# Mutating a minibinder against bacterial dUTP diphosphatase

Our target was a bacterial dUTP diphosphatase: MIDLKIKKLHEDAVIPKAATEGSAGLDLTCIEDGVALIDACGPVITFKTGLAINIPEGYAGLLIPRSSIAVKTSYVLSNSVGVLDSDYRGEITAKFRDFNEFYGGKIYKKGDRICQLVIVPVPKVNVIEVEELDDTERGEGSYGSTGD

The starting binder: MDENSKRAYRFVLRQAKIDGDPDYAERFLKTFLTANKFTEEQIEELREEFPEEYEEVLEIIKRR

In silico complex, binder last:
């Protein structure tokens, strides 16, 4: 078990809890309604959590969608998966785009659980360039290499 | 006014209309205009770009 130190940056911030005993993620709650900000690709809806965290060295945080996002909303996380490095001390935010032109789903508002945080171990890597790779049964396969 | 700003404004109007809550519609639109630092002249230009969609949102806000 690792300790995840969490700081509230805002009085309305909610300290996350696991949804169930077996849950891999911690649900994050937004402290205010989303704000549509303009970037080069159009509007992105940004939610603040009012939280900052200390992720231990050797780990990273993944901001991923809750399972309900695909069935209840037309939102997608703007960067697919948010990566929080162990030295990041800024506020945790979630950024979404709306992919559906006809709308009938839920709009996240203040107090909603908008994404989840999963803590994963991340090994240090030493990148070594080689001219050849070790052989495997899979070889140089592409899509469908293990099954036709 | 650039195309990304127009697209974003229209998106905000649609979201406010689809949600339908007067308080949310007002806050979402106002916060969008403030957060993206539009001037009063730019705000007027945006309203004139999508006058029917803007009026639909105003009708929602007035239903309180």
């Amino acid at each position: 078990m690792i300790d995840l130190k969490i700081k509230k940056l805002h009085e309305d911030a909610v300290i996350p809890k696991a949804a169930t005993e077996g849950s891999a993620g911690l649900d994050l709650t937004c402290i205010e309604d989303g704000v549509a900000l303009i970037d080069a690709c159009g509007p992105v809806i940004t939610f603040k959590t009012g939280l900052a965290i200390n992720i231990p060295e050797g780990y990273a945080g993944l901001l991923i969608p809750r399972s309900s996002i695909a069935v209840k909303t037309s939102y997608v996380l703007s960067n697919s998966v948010g990566v929080l490095d162990s030295d990041y001390r800024g506020e945790i935010t979630a950024k979404f785009r709306d992919f559906n032109e006809f709308y009938g789903g839920k709009i996240y508002k203040k107090g909603d659980r908008i994404c989840q945080l999963v803590i994963v171990p991340v090994p240090k890597v030493n990148v070594i360039e080689v001219e050849e790779l070790d052989d495997t049964e899979r070889g140089e396969g592409s899509y469908g290499s293990t099954g036709d | 006014m650039d195309e990304n700003s127009k697209r974003a404004y229209r998106f905000v109007l649609r979201q406010a209309k689809i949600d339908g809550d007067p308080d949310y519609a007002e806050r979402f639109l106002k916060t969008f205009l403030t957060a993206n630092k539009f001037t009063e002249e730019q705000i007027e230009e945006l309203r004139e770009e999508f006058p029917e969609e803007y009026e639909e949102v105003l009708e929602i806000i007035k239903r309180r």

Nothing here was measured in a lab; every structure and every outcome came from computational prediction.

## 1. S5→Y and N36→W

The binder's S5 only grazed target I38, while its N36 packed against I38 and hydrogen-bonded to the target backbone at A36 and I38. Once both mutations were made, the predicted interaction was badly undermined, so the starting design remained our baseline. No reliable pose emerged. Lost hydrogen bonds or added bulk could have been responsible.

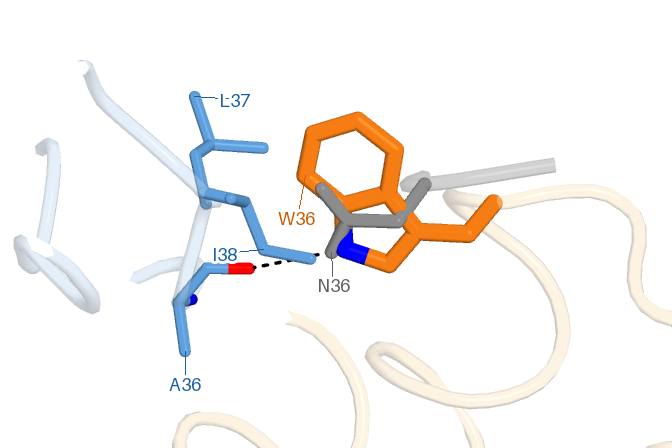
N36→W near target A36, L37 and I38, with the old side chain gray, the new one orange and target residues blue. Only one of the repeated predictions is pictured each time, with dashes for its possible hydrogen bonds; only those that persist from model to model count as bonds in the text.

## 2. I18→F

In the binder's first helix, I18 barely reached target Y103. For this binder, I18→F was predicted to help binding, and it became the baseline. The ring lay against the target's F102, G104 and G105, and binder F11 and Q15 also picked up F102. Glycines leave backbone exposed, which probably suited a flat aromatic face.

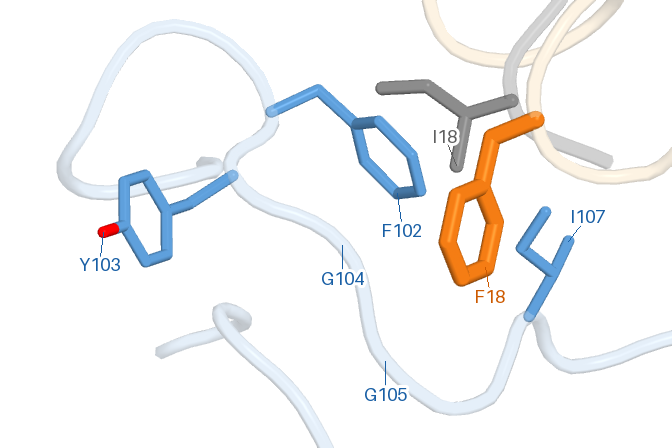
I18→F beside target F102, Y103, G104, G105 and I107.

## 3. E44→K

E44, in the binder's third helix, had no lasting contact with the target. Following E44→K, the binder was expected to hold on about as tightly as before, and the baseline stood. The lysine made no steady contact either, presumably why reversing the charge mattered little.

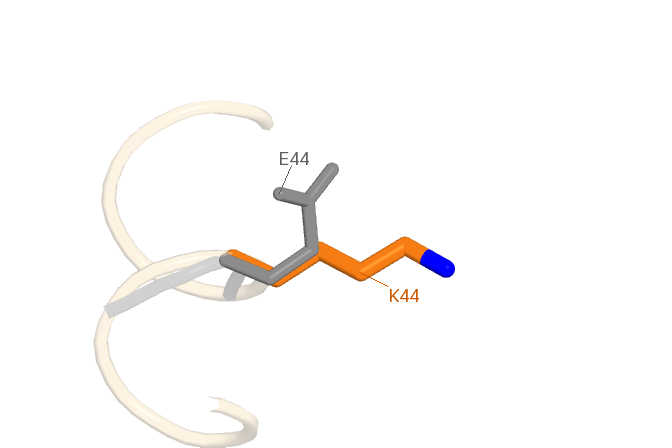
E44→K, with no target residue near enough to draw.

## 4. F32→L and F38→L

Binder F32, in the second helix, rested on target A36 and I38, and binder F38, in a loop, also met I38. Now, when it came to making both leucine, predicted binding got much worse, and the pair was dropped. L32 retained its partners, but L38 lost steady contact, and binder F18 left target F102. Leucine is hydrophobic too, but two smaller side chains may have covered this patch poorly.

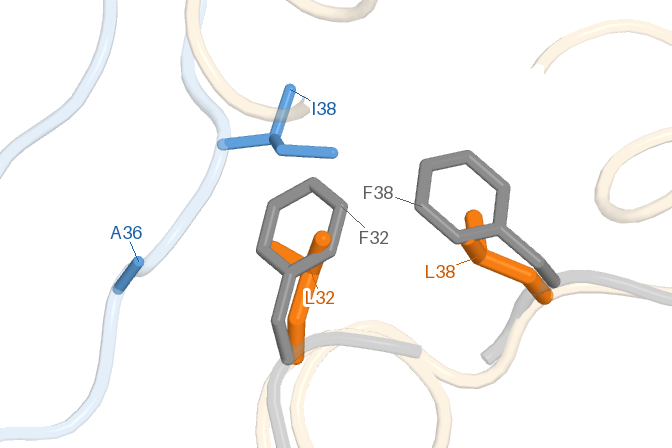
F32→L and F38→L beside target A36 and I38.

## 5. R14→L and A35→E

Binder R14 formed a salt bridge with target E101, and binder A35 brushed target V35 and L37. This candidate's affinity was estimated to be close to the baseline's, so it was not adopted. L14 hardly touched E101, E35 packed on V35, and binder F11, Q15 and F18 all lost target F102. The salt bridge seemed dispensable, though gains and losses might have cancelled.

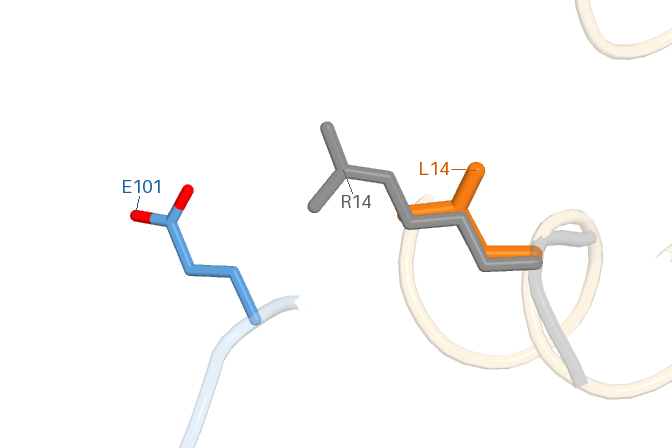
R14→L beside target E101.

## 6. V12→F and F32→R

Binder V12 lightly touched target A36, which binder F32 covered along with I38. Against the baseline, the double mutation was computed to be far worse, and we left it behind. It gave no trustworthy pose. A charge on a hydrophobic patch and crowding from the new ring were both plausible causes.

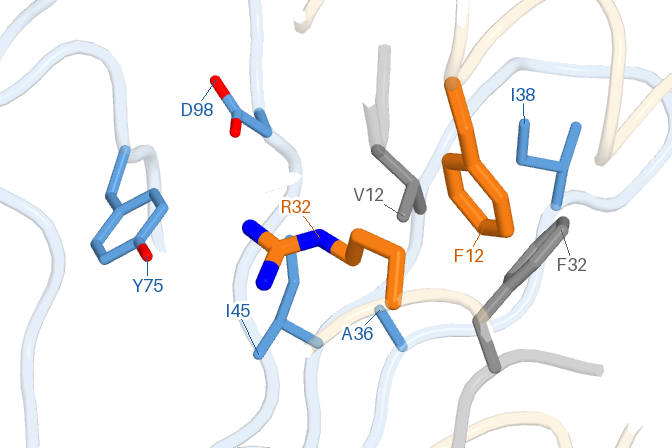
V12→F and F32→R among target A36, I38, I45, Y75 and D98.

## 7. V12→M and Y24→V

Here binder V12, with its faint contact to target A36, changed alongside binder Y24, which lay against target D33, I107 and K109. With both mutations in place, the modelled interaction was severely weakened, and the baseline stayed. The complex could not be placed with confidence. Valine may have lacked tyrosine's reach, or methionine may have needed too much room.

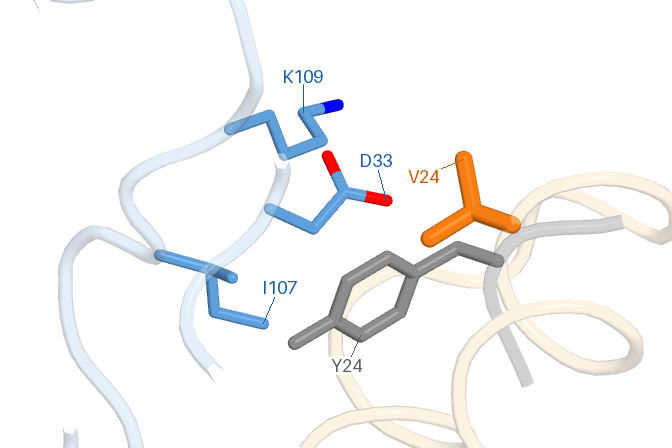
Y24→V near target D33, I107 and K109.

## 8. N36→I

This candidate changed only binder N36, the hydrogen-bonding partner of the target backbone at A36 and I38. N36→I was predicted to hinder binding greatly and was discarded. There was no dependable pose. Asparagine's amide can both donate and accept hydrogen bonds along a strand's edge; isoleucine can do neither, the likely reason it could not substitute.

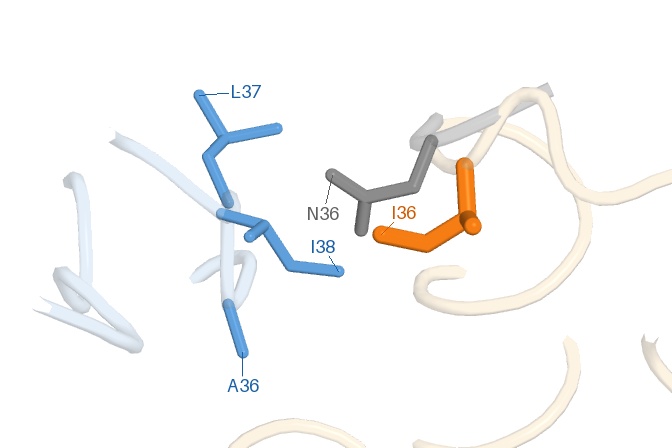
N36→I overlaid on the baseline's pose, near target A36, L37 and I38.

## 9. F11→A and F28→Y

Binder F11 sat among the target's P43, I45, D98, E101 and F102, while binder F28 packed on target A36. After both mutations, the binder was expected to bind far less tightly, so neither was kept. A11 merely grazed E101, and Y28 only skimmed G34, A36 and I45. Binder Q15 also lost its hydrogen bond to target Y75. Removing a ring probably left a gap, although the added hydroxyl may have hurt too.

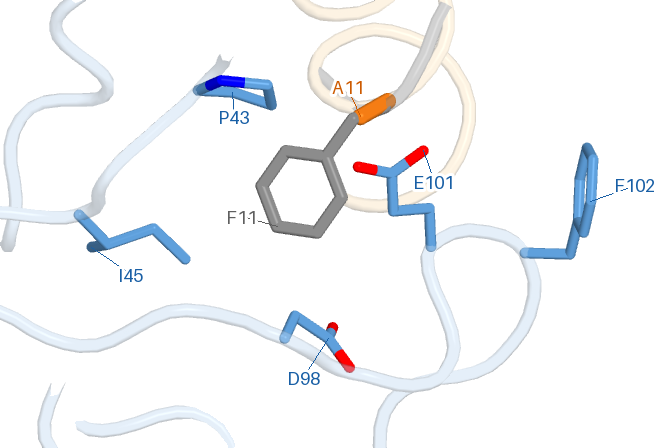
F11→A among target P43, I45, D98, E101 and F102.

## 10. F11→K and F32→H

These mutations replaced two binder rings, F11 by target P43 and I45, and F32 on target A36 and I38. For this pair, predicted binding fell sharply, and the baseline held. No convincing pose was found. Even with the target's acidic D98 and E101 near position 11, polar replacements apparently could not make up for the hydrophobic packing.

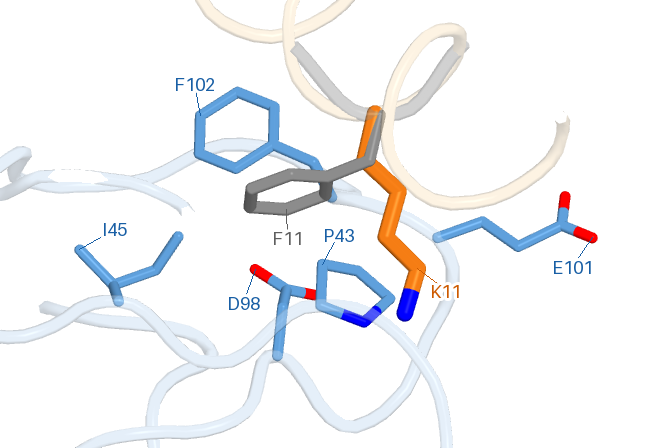
F11→K overlaid on the baseline's pose, among target P43, I45, D98, E101 and F102.

## 11. T31→D and E44→K

Binder T31 packed on target V35, and binder E44 lay away from the interface. The candidate's affinity was estimated to be higher than the baseline's, and both mutations were carried forward. D31 still met V35, K44 made no steady contact, and binder D19 stopped packing on target I107. Since E44→K alone had been neutral, this pointed to T31→D, at least alongside K44. The contacts did not explain the gain.

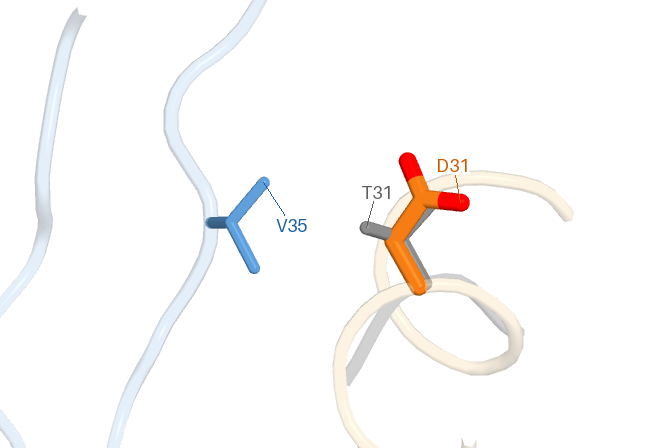
T31→D beside target V35.

## 12. R14→I and P51→S

By now binder R14 only brushed target E101, and P51, in the binder's fourth helix, had no steady target contact. In the computed comparison, this candidate came out better and became the baseline. I14 packed on the target's F102 and Y103, while S51 stayed clear. Binder R7, R10 and F11 gained target E101, F102 and Y75, respectively, though binder Q15 lost I107 and F18 lost F102. Hydrophobic packing against those target rings was a plausible reason, but neither mutation was tested alone.

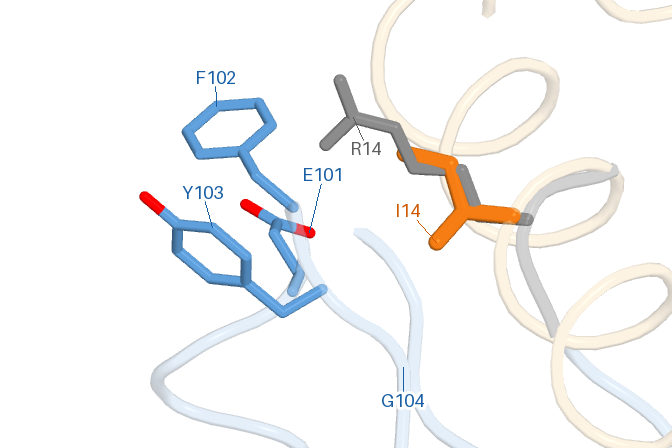
R14→I beside target E101, F102, Y103 and G104.

## 13. D19→L

Binder D19 made a salt bridge with target K109. Once it became leucine, the predicted interaction was weakened, so we kept the aspartate. L19 scarcely reached target G105 and I107, and binder Y24 lost K109 as well. The mutation seemed to trade a useful charge pair for very little packing.

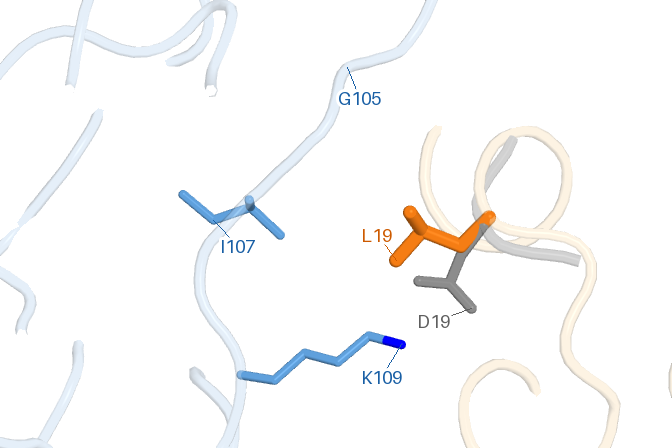
D19→L near target G105, I107 and K109.

## 14. F11→Y and I14→W

Binder F11 contacted target P43, I45, Y75, D98 and E101, and binder I14 rested on target F102 and Y103. Together, these mutations were predicted to hinder binding and were not retained. Y11 hydrogen-bonded to D98 and W14 to the backbone of E101, but position 14 lost Y103. Binder Q15 lost its hydrogen bonds to target Y75 and G105, and binder R7 stopped packing on E101. The larger side chains may have displaced their neighbors.

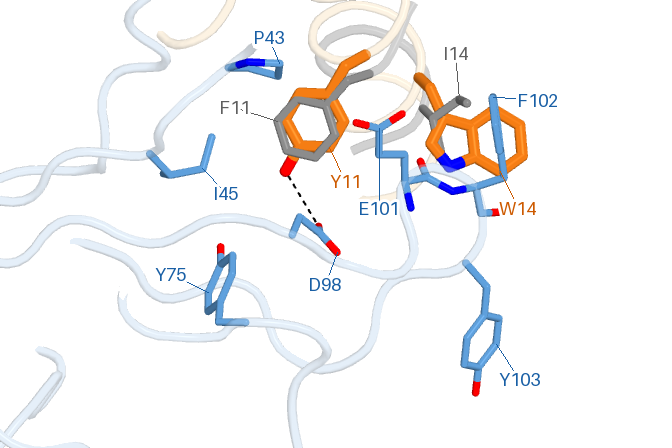
F11→Y and I14→W among target P43, I45, Y75, D98, E101, F102 and Y103.

## 15. F11→Y

Next, binder F11 changed alone, in the same pocket by target P43, I45 and Y75. Following F11→Y, the binder was expected to bind about as tightly as the baseline, which stayed. Tyrosine kept most of the packing and hydrogen-bonded to target D98, perhaps offsetting the lost bond between binder Q15 and target Y75. That implicated I14→W in the previous candidate's decline.

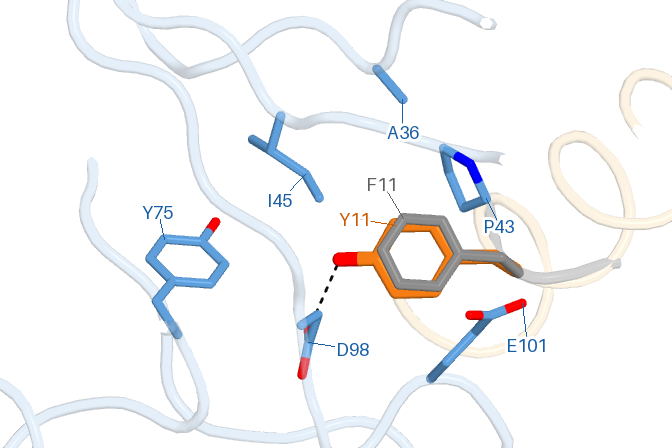
F11→Y among target A36, P43, I45, Y75, D98 and E101.

## 16. S5→I

Binder S5, early in the first helix, made only glancing contact with target I38. When it came to S5→I, predicted binding got worse, and serine stayed. I5 did pack on I38, but binder N4 lost its hydrogen bond to the backbone of target D39. The extra bulk may have nudged the helix end out of position.

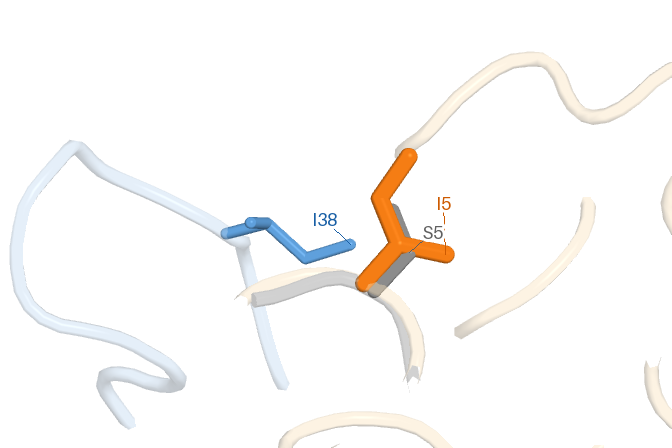
S5→I beside target I38.

## 17. Y24→R and D31→R

Binder Y24 lay against target D33 and K109, and binder D31 against target V35. The double-arginine candidate's affinity was estimated to be far below the baseline's, and it was set aside. Both arginines kept those partners, and R31 added a salt bridge to target E32. However, binder R7, F11 and Q15 lost contacts with target E101, Y75 and G105, respectively. Repulsion between R24 and the target's K109 may have contributed, but the mutations could not be separated.

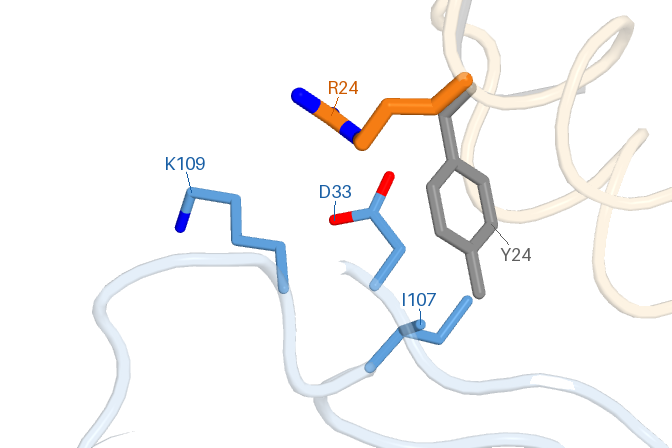
Y24→R near target D33, I107 and K109.

## 18. A8→L and N36→D

Binder A8 fitted against target I38 and P43, and binder N36 packed on target L37 and I38 while bonding to that strand's backbone. Relative to the baseline, the computed result was far worse, and neither mutation was kept. No pose could be trusted. Aspartate lacks asparagine's hydrogen-bond donor, and leucine may have overfilled alanine's space.

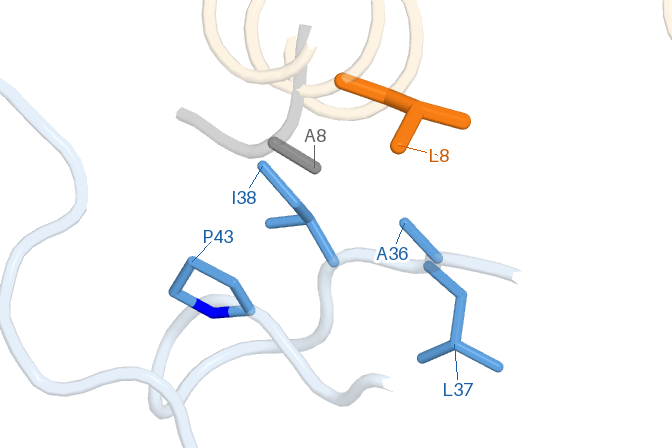
A8→L near target A36, L37, I38 and P43.

## The resulting design

The best design was candidate 12, carrying R14→I, I18→F, T31→D, E44→K and P51→S. It was predicted to bind far better than the start, with a confidently modelled interface.

Its sequence: MDENSKRAYRFVLIQAKFDGDPDYAERFLKDFLTANKFTEEQIKELREEFSEEYEEVLEIIKRR

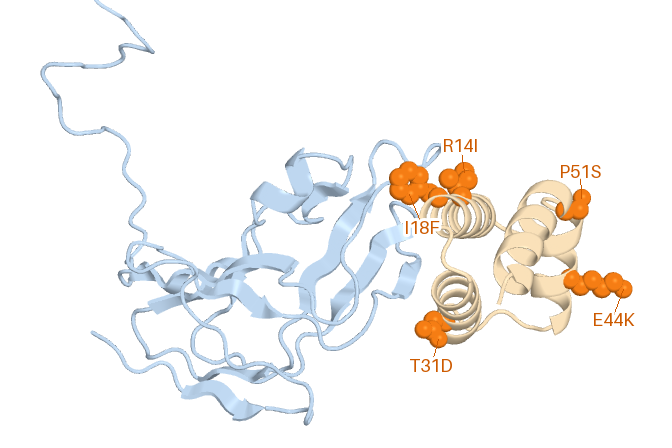
The final complex, with the target pale blue, the binder pale orange and the side chains that differ from the start as orange spheres.

So what did this target want? Along its strand from A36 to I38, the predictions favored binder N36 for backbone hydrogen bonds, surrounded by F28, F32 and F38, although those rings were only ever changed in paired mutations. Over target P43 and I45, they favored an aromatic at binder position 11, either phenylalanine or tyrosine. The target's loop from F102 to G105 appeared to suit phenylalanine at binder position 18 and a moderately sized hydrophobe, isoleucine, at 14.

Around the edges, the preferred design paired binder D19 with target K109 and binder R27 with target D33, kept binder Y24 and D31, and preserved the hydrogen bonds from binder N4 and Q15.

The predictions argued against replacing binder N36, losing the charge at 19, or adding bulk at 5. With less certainty, they disfavored enlarging binder positions 8 and 12, tryptophan at 14, arginines at 24 and 31, and small or charged substitutes for the interface rings. An added contact was no guarantee of better predicted binding when neighboring contacts were lost along the way.